User: The target is a TF-B3 domain-containing protein from Malvaceae, possibly a single domain of it: MELCSKILKRTDVEVRLSFPTATMRKHFRLDQEGGKSVDFKVTDKYAKVWPFRLYTRNNGHPKPVLTKGWINFVKKNKLRVGDKVIFFVHENGDQLGIRVQRNIKLLGQEHWAEYM

The starting design is a 94-residue minibinder: NEEEEEEKEAMVEEQLLSLHQLFQKVLKKNKKVDPRKFLREAKSNLYELLEQSGLDSEKLKKLAKKILRELAKLAKEMEKKNGGGEEDEEEENQ

Folding the sequences together gives this model.
């Protein structure tokens, strides 16, 4: 089950990942009092585990961010602006997965190739 | 270490094979594609992936060349299959 996806912008590659919707915030029940953070792990296509920290901003901003672990993931896997990142829940329950697709242009059309 | 390099090589190998499948799908959906343009762009995408990997791997270079040969063969086969019936009039009849 897909939770969310985002096409990476420059700040997502250089600083932190912000999500386009509050879906991740609701999944981790970060709607409760205060600015909160949750540490969680995702598995990629190659079964490697990546730790992340999801953080809710103090000003009530609806879009949470990944701050810890995200830039390491970007650097280690050479992600770039325009890549699509997909977070989902594995069929067996509470395990989270991540996939990355890369946009390629071929014959004047755009296609999403599986990258990781 | 050597295990990390082998893991990275296997990952890039899978990425090349993913591109191969995507390129085959594109070619089969676009029956009137210019095969020279298609192969030139496919080559560019495959070699960009190799360059960004940072690996100096003869195995991956050989795989990329093999993929390009197979795509060229498929493009030739698709031209015969898709264009043979209506384009038999080579000399501009009428």
């Amino acid at each position: 089950m897909e939770l969310c996806s985002k096409i990476l912008k420059r700040t997502d590659v250089e600083v932190r990942l912000s999500f386009p919707t509050a879906t991740m915030r609701k999944h981790f029940r970060l709607d409760q009092e205060g600015g909160k953070s949750v540490d969680f792990k995702v598995t990629d296509k190659y079964a490697k585990v990546w730790p992340f920290r999801l953080y809710t901003r103090n000003n009530g901003h609806p879009k949470p961010v990944l701050t810890k672990g995200w830039i390491n993931f970007v650097k280690k896997n050479k992600l770039r602006v325009g890549d699509k990142v997909i977070f989902f829940v594995h069929e067996n329950g509470d395990q989270l997965g991540i996939r990355v697709q890369r946009n390629i242009k071929l014959l004047g059309q755009e296609h999403w190739a599986e990258y990781m | 270490n050597e295990e990390e390099e082998e893991e990275k090589e296997a990952m890039v190998e899978e990425q090349l094979l993913s591109l191969h499948q995507l390129f085959q799908k594109v070619l089969k959906k676009n029956k009137k594609v210019d095969p020279r343009k298609f192969l030139r762009e496919a080559k560019s995408n495959l070699y960009e992936l190799l360059e960004q990997s940072g690996l100096d791997s003869e195995k991956l270079k050989k795989l990329a060349k093999k993929i390009l040969r197979e795509l060229a063969k498929l493009a030739k086969e698709m031209e015969k299959k898709n264009g043979g019936g209506e384009e038999d009039e080579e000399e501009e009849n009428q």

Where do they meet?

Reply: The binder's first helix lies against target Y46, Y115 and a strand surface formed by I104, L106, H111 and A113. Its second helix reaches target L106, L107, R80 and R102. All structures and binding outcomes here come from computational prediction, not measurement.

User: What does the binder mutation E41F do?

Reply: E41, in the second helix, hydrogen-bonds to the backbone of target L107. Replacing it with F is expected to reduce affinity sharply. No reliable pose emerges, perhaps because the ring cannot supply that bond.

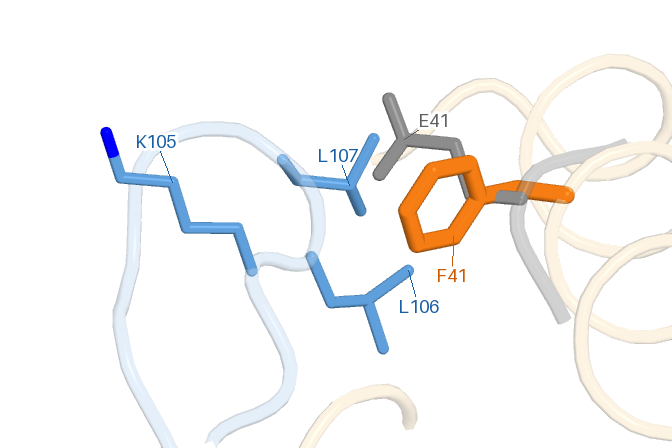
E41F beside target K105, L106 and L107, with the old side chain gray, the new one orange and target residues blue. Only one of the repeated predictions is pictured each time, with dashes for its possible hydrogen bonds; the text counts only contacts that most of the models share.

User: And E41Y with Q52E?

Reply: Besides E41's backbone bond, this affects Q52's hydrogen bonds to target R80 and R102. The pair is predicted to be very damaging. The complex is again too uncertain to interpret, and neither mutation can be blamed alone.

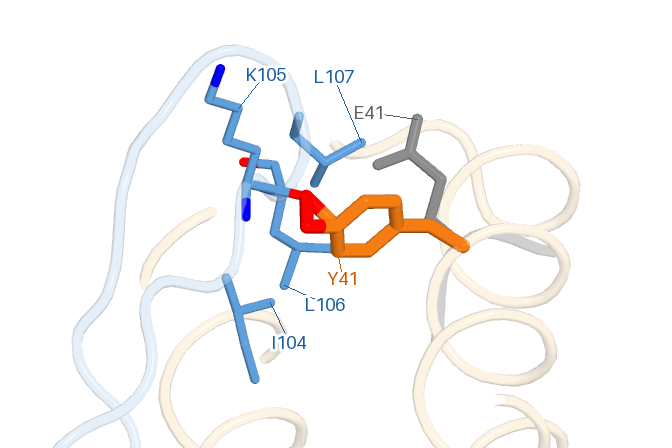
E41Y near target I104, K105, L106 and L107.

User: What about E48Y?

Reply: Binder E48 forms a salt bridge with target R80. Predicted affinity falls. The tyrosine only grazes R80, and binder Q52 loses its hydrogen bonds, suggesting that this basic patch favors an acid at 48.

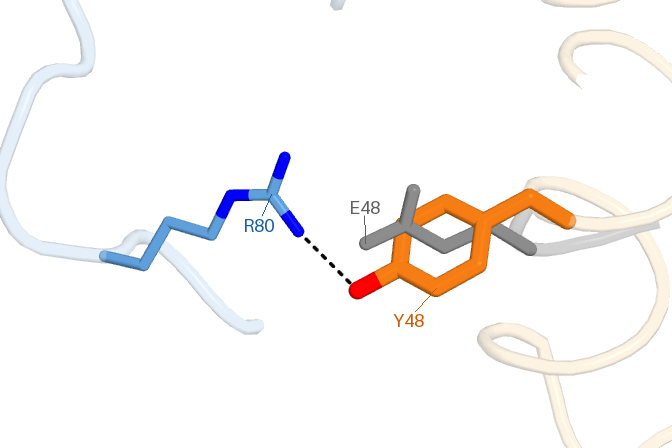
E48Y beside target R80.

User: How do K37R and N45Y fare together?

Reply: In the second helix, K37 rests on target L107, while N45 hardly reaches target I104, K105 and L106. This design is expected to enhance affinity and becomes the current lead. R37 keeps the L107 contact; Y45 packs against I104 and hydrogen-bonds to the K105 backbone. The ring plausibly fills unused space, though neither mutation is tested alone.

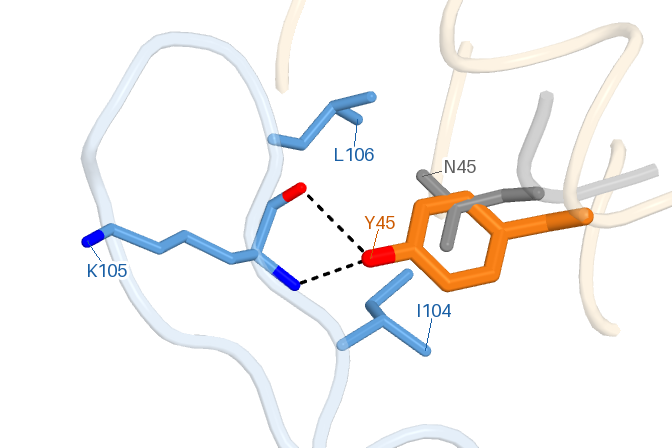
N45Y with target I104, K105 and L106.

User: What happens with Q15D?

Reply: Q15, in the first helix, lies against target Y115 and hydrogen-bonds to its backbone. A large loss of affinity is predicted. D15 forms a salt bridge with target K45 instead, which apparently cannot compensate for leaving Y115.

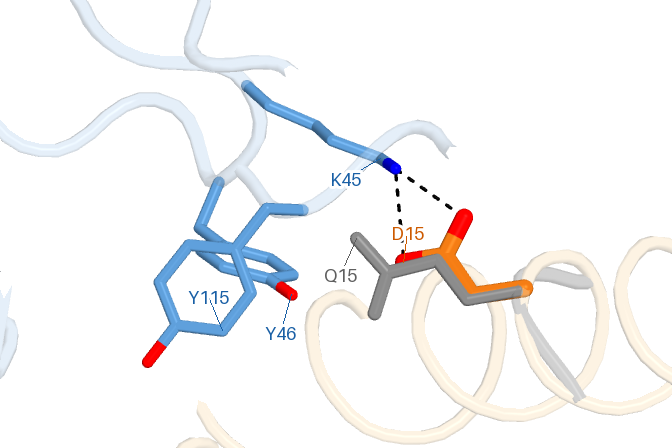
Q15D with target K45, Y46 and Y115, the old binder overlaid on the new pose.

User: And M11G plus Q52R?

Reply: M11 packs against target Y46; Q52 now touches target K78 and hydrogen-bonds to R102 and Y115. Together they are predicted to be severely damaging. G11 makes a backbone hydrogen bond to Y46 but has no side chain to pack, and R52 brings positive charge close to R102. Either could contribute.

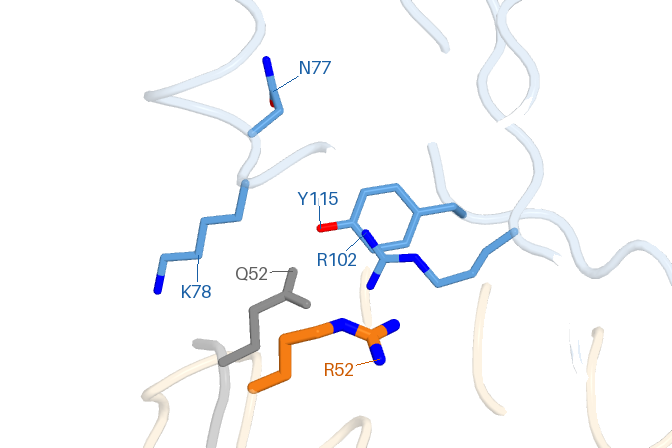
Q52R among target N77, K78, R102 and Y115.

User: What about E41A with A42S?

Reply: E41 bonds to the target L107 backbone, and A42 just brushes target L106. The combination is expected to reduce affinity. Both new residues merely skim L106, and binder R37 leaves L107. Losing E41's bond is a likely cause, though A42S may share responsibility.

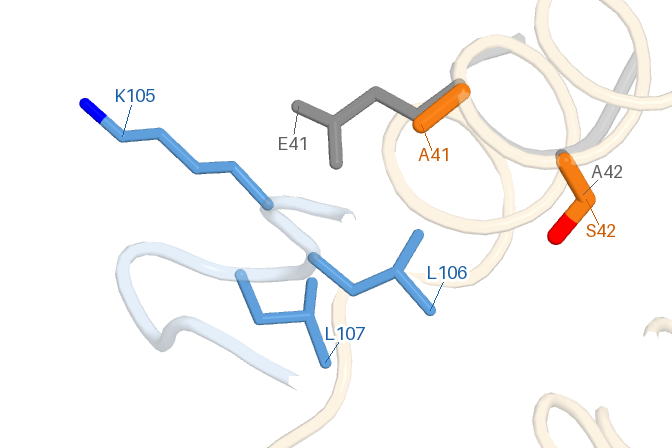
E41A and A42S near target K105, L106 and L107.

User: How does L19Y do?

Reply: L19, in the first helix, makes little contact with target I104 and A113. The mutation is predicted to be advantageous and joins the current lead. Y19 settles against both, probably because its larger ring spans the gap. Binder S18 also switches its hydrogen bond from target K45 to the E114 backbone.

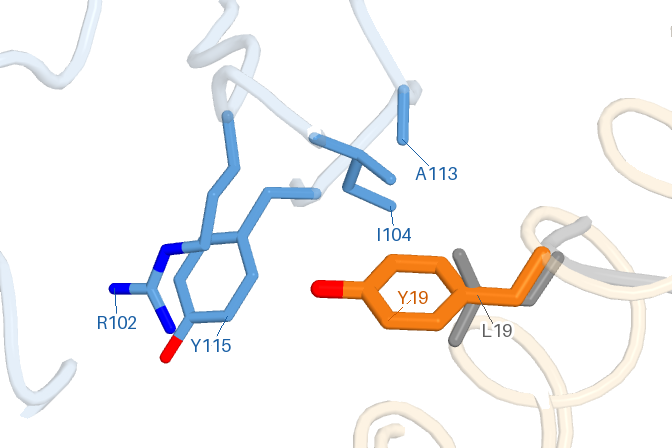
L19Y with target R102, I104, A113 and Y115.

User: And N30R?

Reply: N30 sits in a binder loop, scarcely touching target Q109. Arginine is predicted to be tolerated, with no clear gain, so the current lead stays. R30 packs against target L107 and hydrogen-bonds to Q109, but these possibly exposed contacts seem to add little.

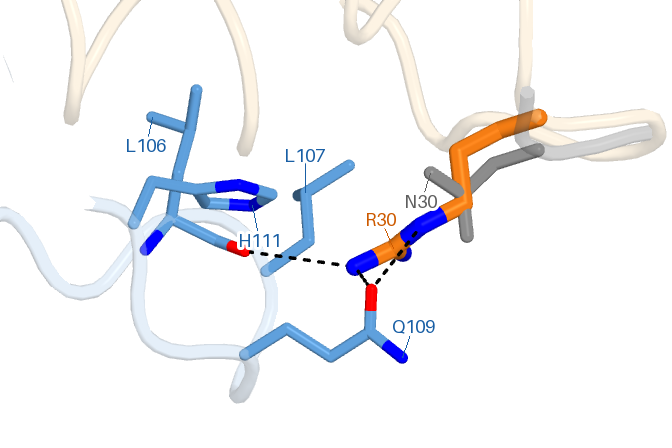
N30R near target L106, L107, Q109 and H111.

User: What do Y19W and F23Y do?

Reply: Y19 covers target I104 and A113, and F23 covers I104 and L106. Lower affinity is expected. Both keep those partners, and W19 also reaches target R102 and bonds to the E114 backbone, while binder S18 loses its bond there. That trade, or the added hydroxyl at 23, may be unfavorable.

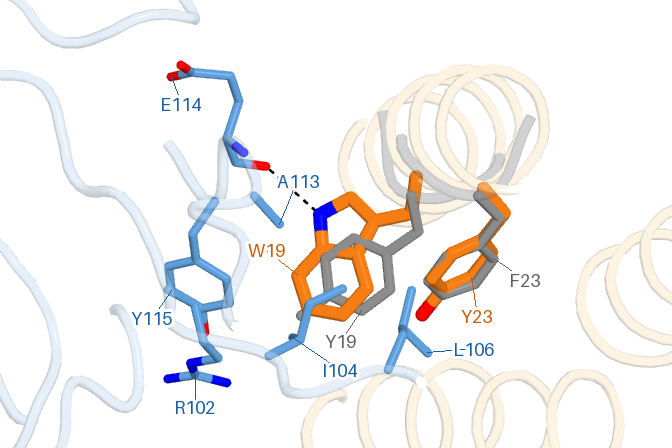
Y19W and F23Y with target R102, I104, L106, A113, E114 and Y115.

User: What about M11W?

Reply: M11 leans on target Y46. Tryptophan here is expected to reduce affinity greatly. W11 touches both Y46 and target Y115, so the contacts do not explain the result.

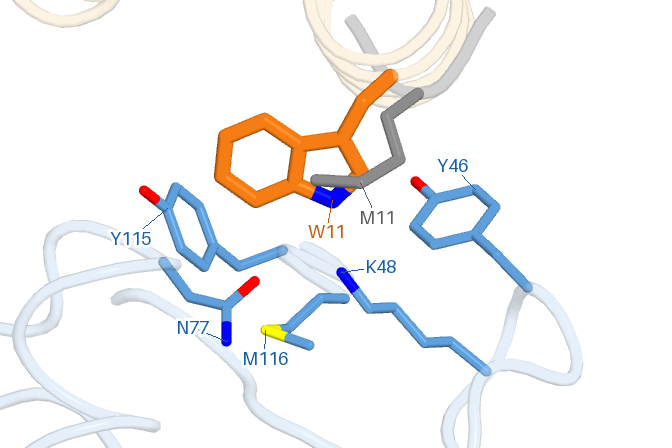
M11W among target Y46, K48, N77, Y115 and M116.

User: And Q15M?

Reply: Q15 both packs against target Y115 and bonds to its backbone. The prediction is strongly damaging. M15 preserves the packing but not the hydrogen bond. Since D15 also lacks that bond, it is probably what makes glutamine valuable.

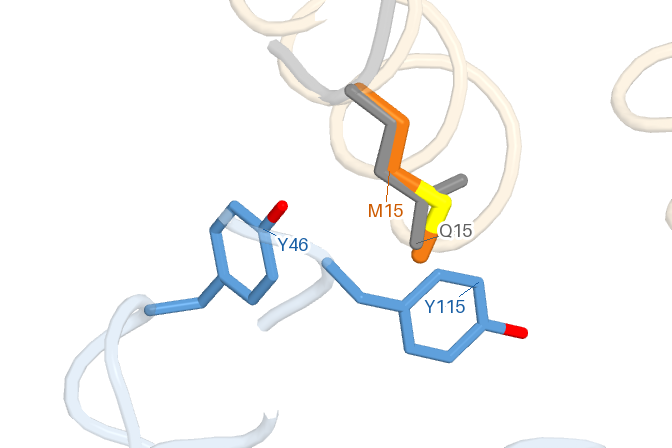
Q15M beside target Y46 and Y115.

User: How does E14D fare?

Reply: E14, in the first helix, rests against target Y46. Shortening it is expected to enhance affinity, and D14 enters the current lead. It keeps the packing, hydrogen-bonds to Y46 and forms a salt bridge with target K45. The shorter side chain seems to place the same charge better.

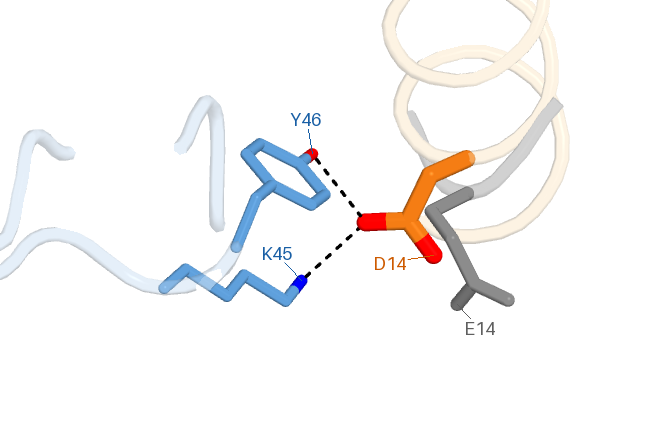
E14D with target K45 and Y46.

User: What about S44D?

Reply: S44, in the second helix, has no consistent target contact. Predicted affinity is essentially unchanged, and the mutation is not kept. D44 finds no steady partner either, which likely explains the indifference.

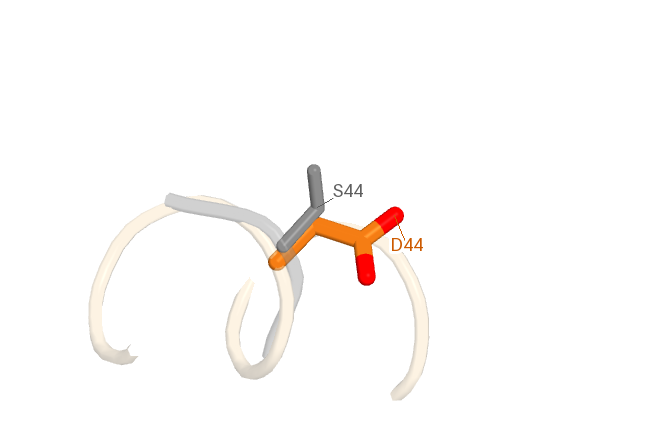
S44D, with no target residue near enough to draw.

User: And K8E with S18Y?

Reply: K8 makes no lasting target contact, while S18 touches target E114 and hydrogen-bonds to its backbone. This pair is predicted to be damaging. E8 remains unengaged; Y18 packs against target A113 and E114 but loses the bond. That loss is the likelier cause, although the mutations are not separated.

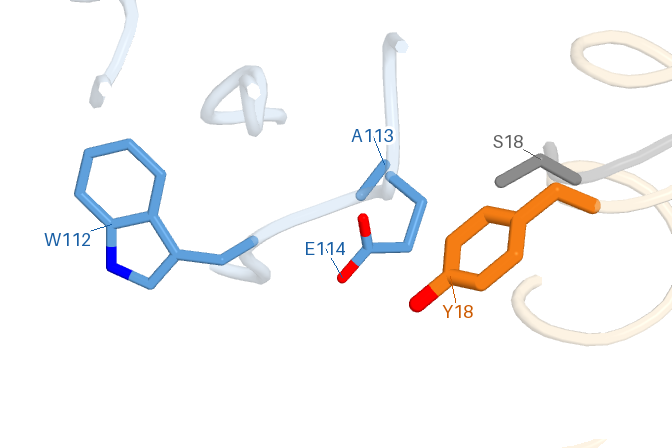
S18Y beside target W112, A113 and E114.

User: What happens with E41D and L49E?

Reply: E41 holds the target L107 backbone, and L49 now only grazes target R102 and Y115. Affinity is expected to drop steeply, even though E49 forms salt bridges with target R80 and R102. D41 appears too short for the backbone bond, and binder R37 leaves L107. This fits the other replacements at 41, but E49's own effect is unknown.

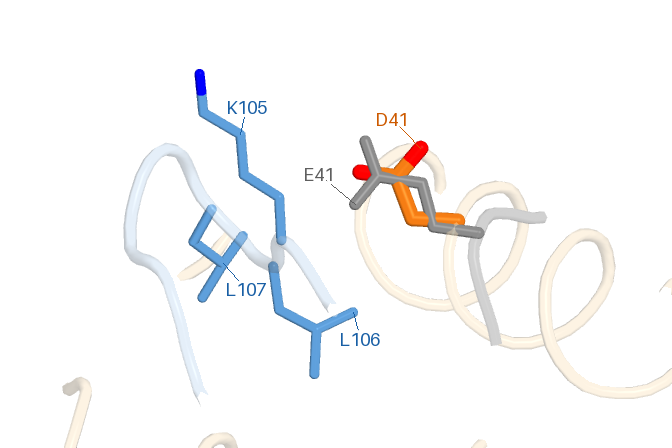
E41D near target K105, L106 and L107.

User: And Y45F?

Reply: Binder Y45 packs against target I104 and K105 and hydrogen-bonds to the K105 backbone. Removing its hydroxyl is predicted to be tolerated, with little change, and the current lead keeps tyrosine. F45 retains the packing without the bond, suggesting that the ring matters more.

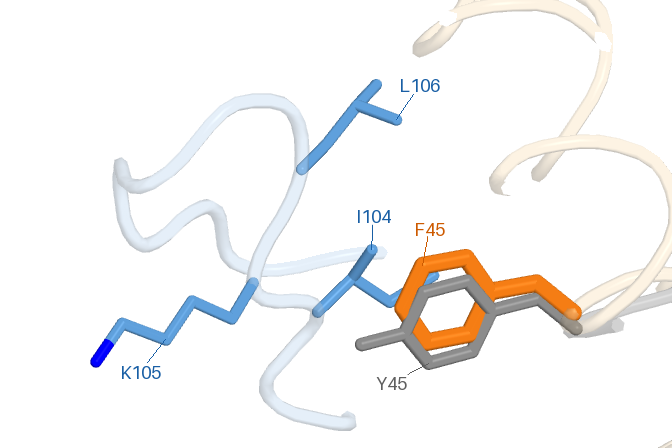
Y45F with target I104, K105 and L106.

User: Which design is best overall?

Reply: The one carrying E14D, L19Y, K37R and N45Y. It has a confidently modelled interface and is predicted to bind far better than the start: NEEEEEEKEAMVEDQLLSYHQLFQKVLKKNKKVDPRRFLREAKSYLYELLEQSGLDSEKLKKLAKKILRELAKLAKEMEKKNGGGEEDEEEENQ

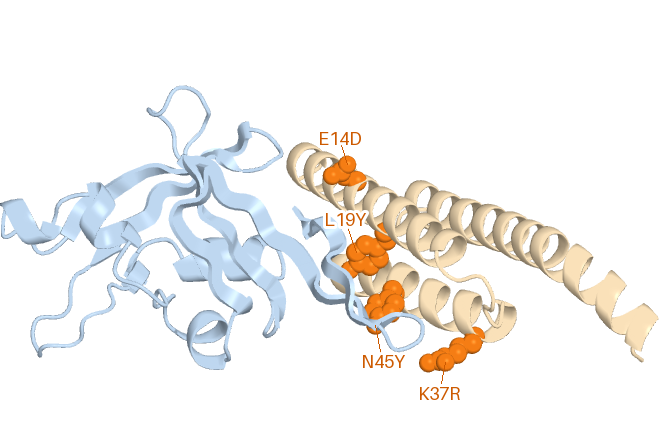
The final complex, with the target pale blue, the binder pale orange and side chains changed from the start as orange spheres.

User: What does this target want from a binder?

Reply: The predictions favor hydrophobic cover over target I104, L106, L107, H111 and A113. Binder Y19 and an aromatic ring at 45 provide it alongside L22, F23, V26, V33 and F38, whose individual contributions are untested.

Around that surface, they favor polar side chains that reach the target backbone: binder Q15 to Y115, E41 to L107 and probably S18 to E114. Binder D14 suits target K45 and Y46, M11 suits Y46, and E48 and Q52 suit the basic patch at target R80 and R102.

They argue against giving up those backbone bonds for packing or salt bridges, against tryptophan at binder 11 and, less certainly, against tryptophan at 19 or positive charge near target R102. Extra contacts alone do not ensure better predicted affinity.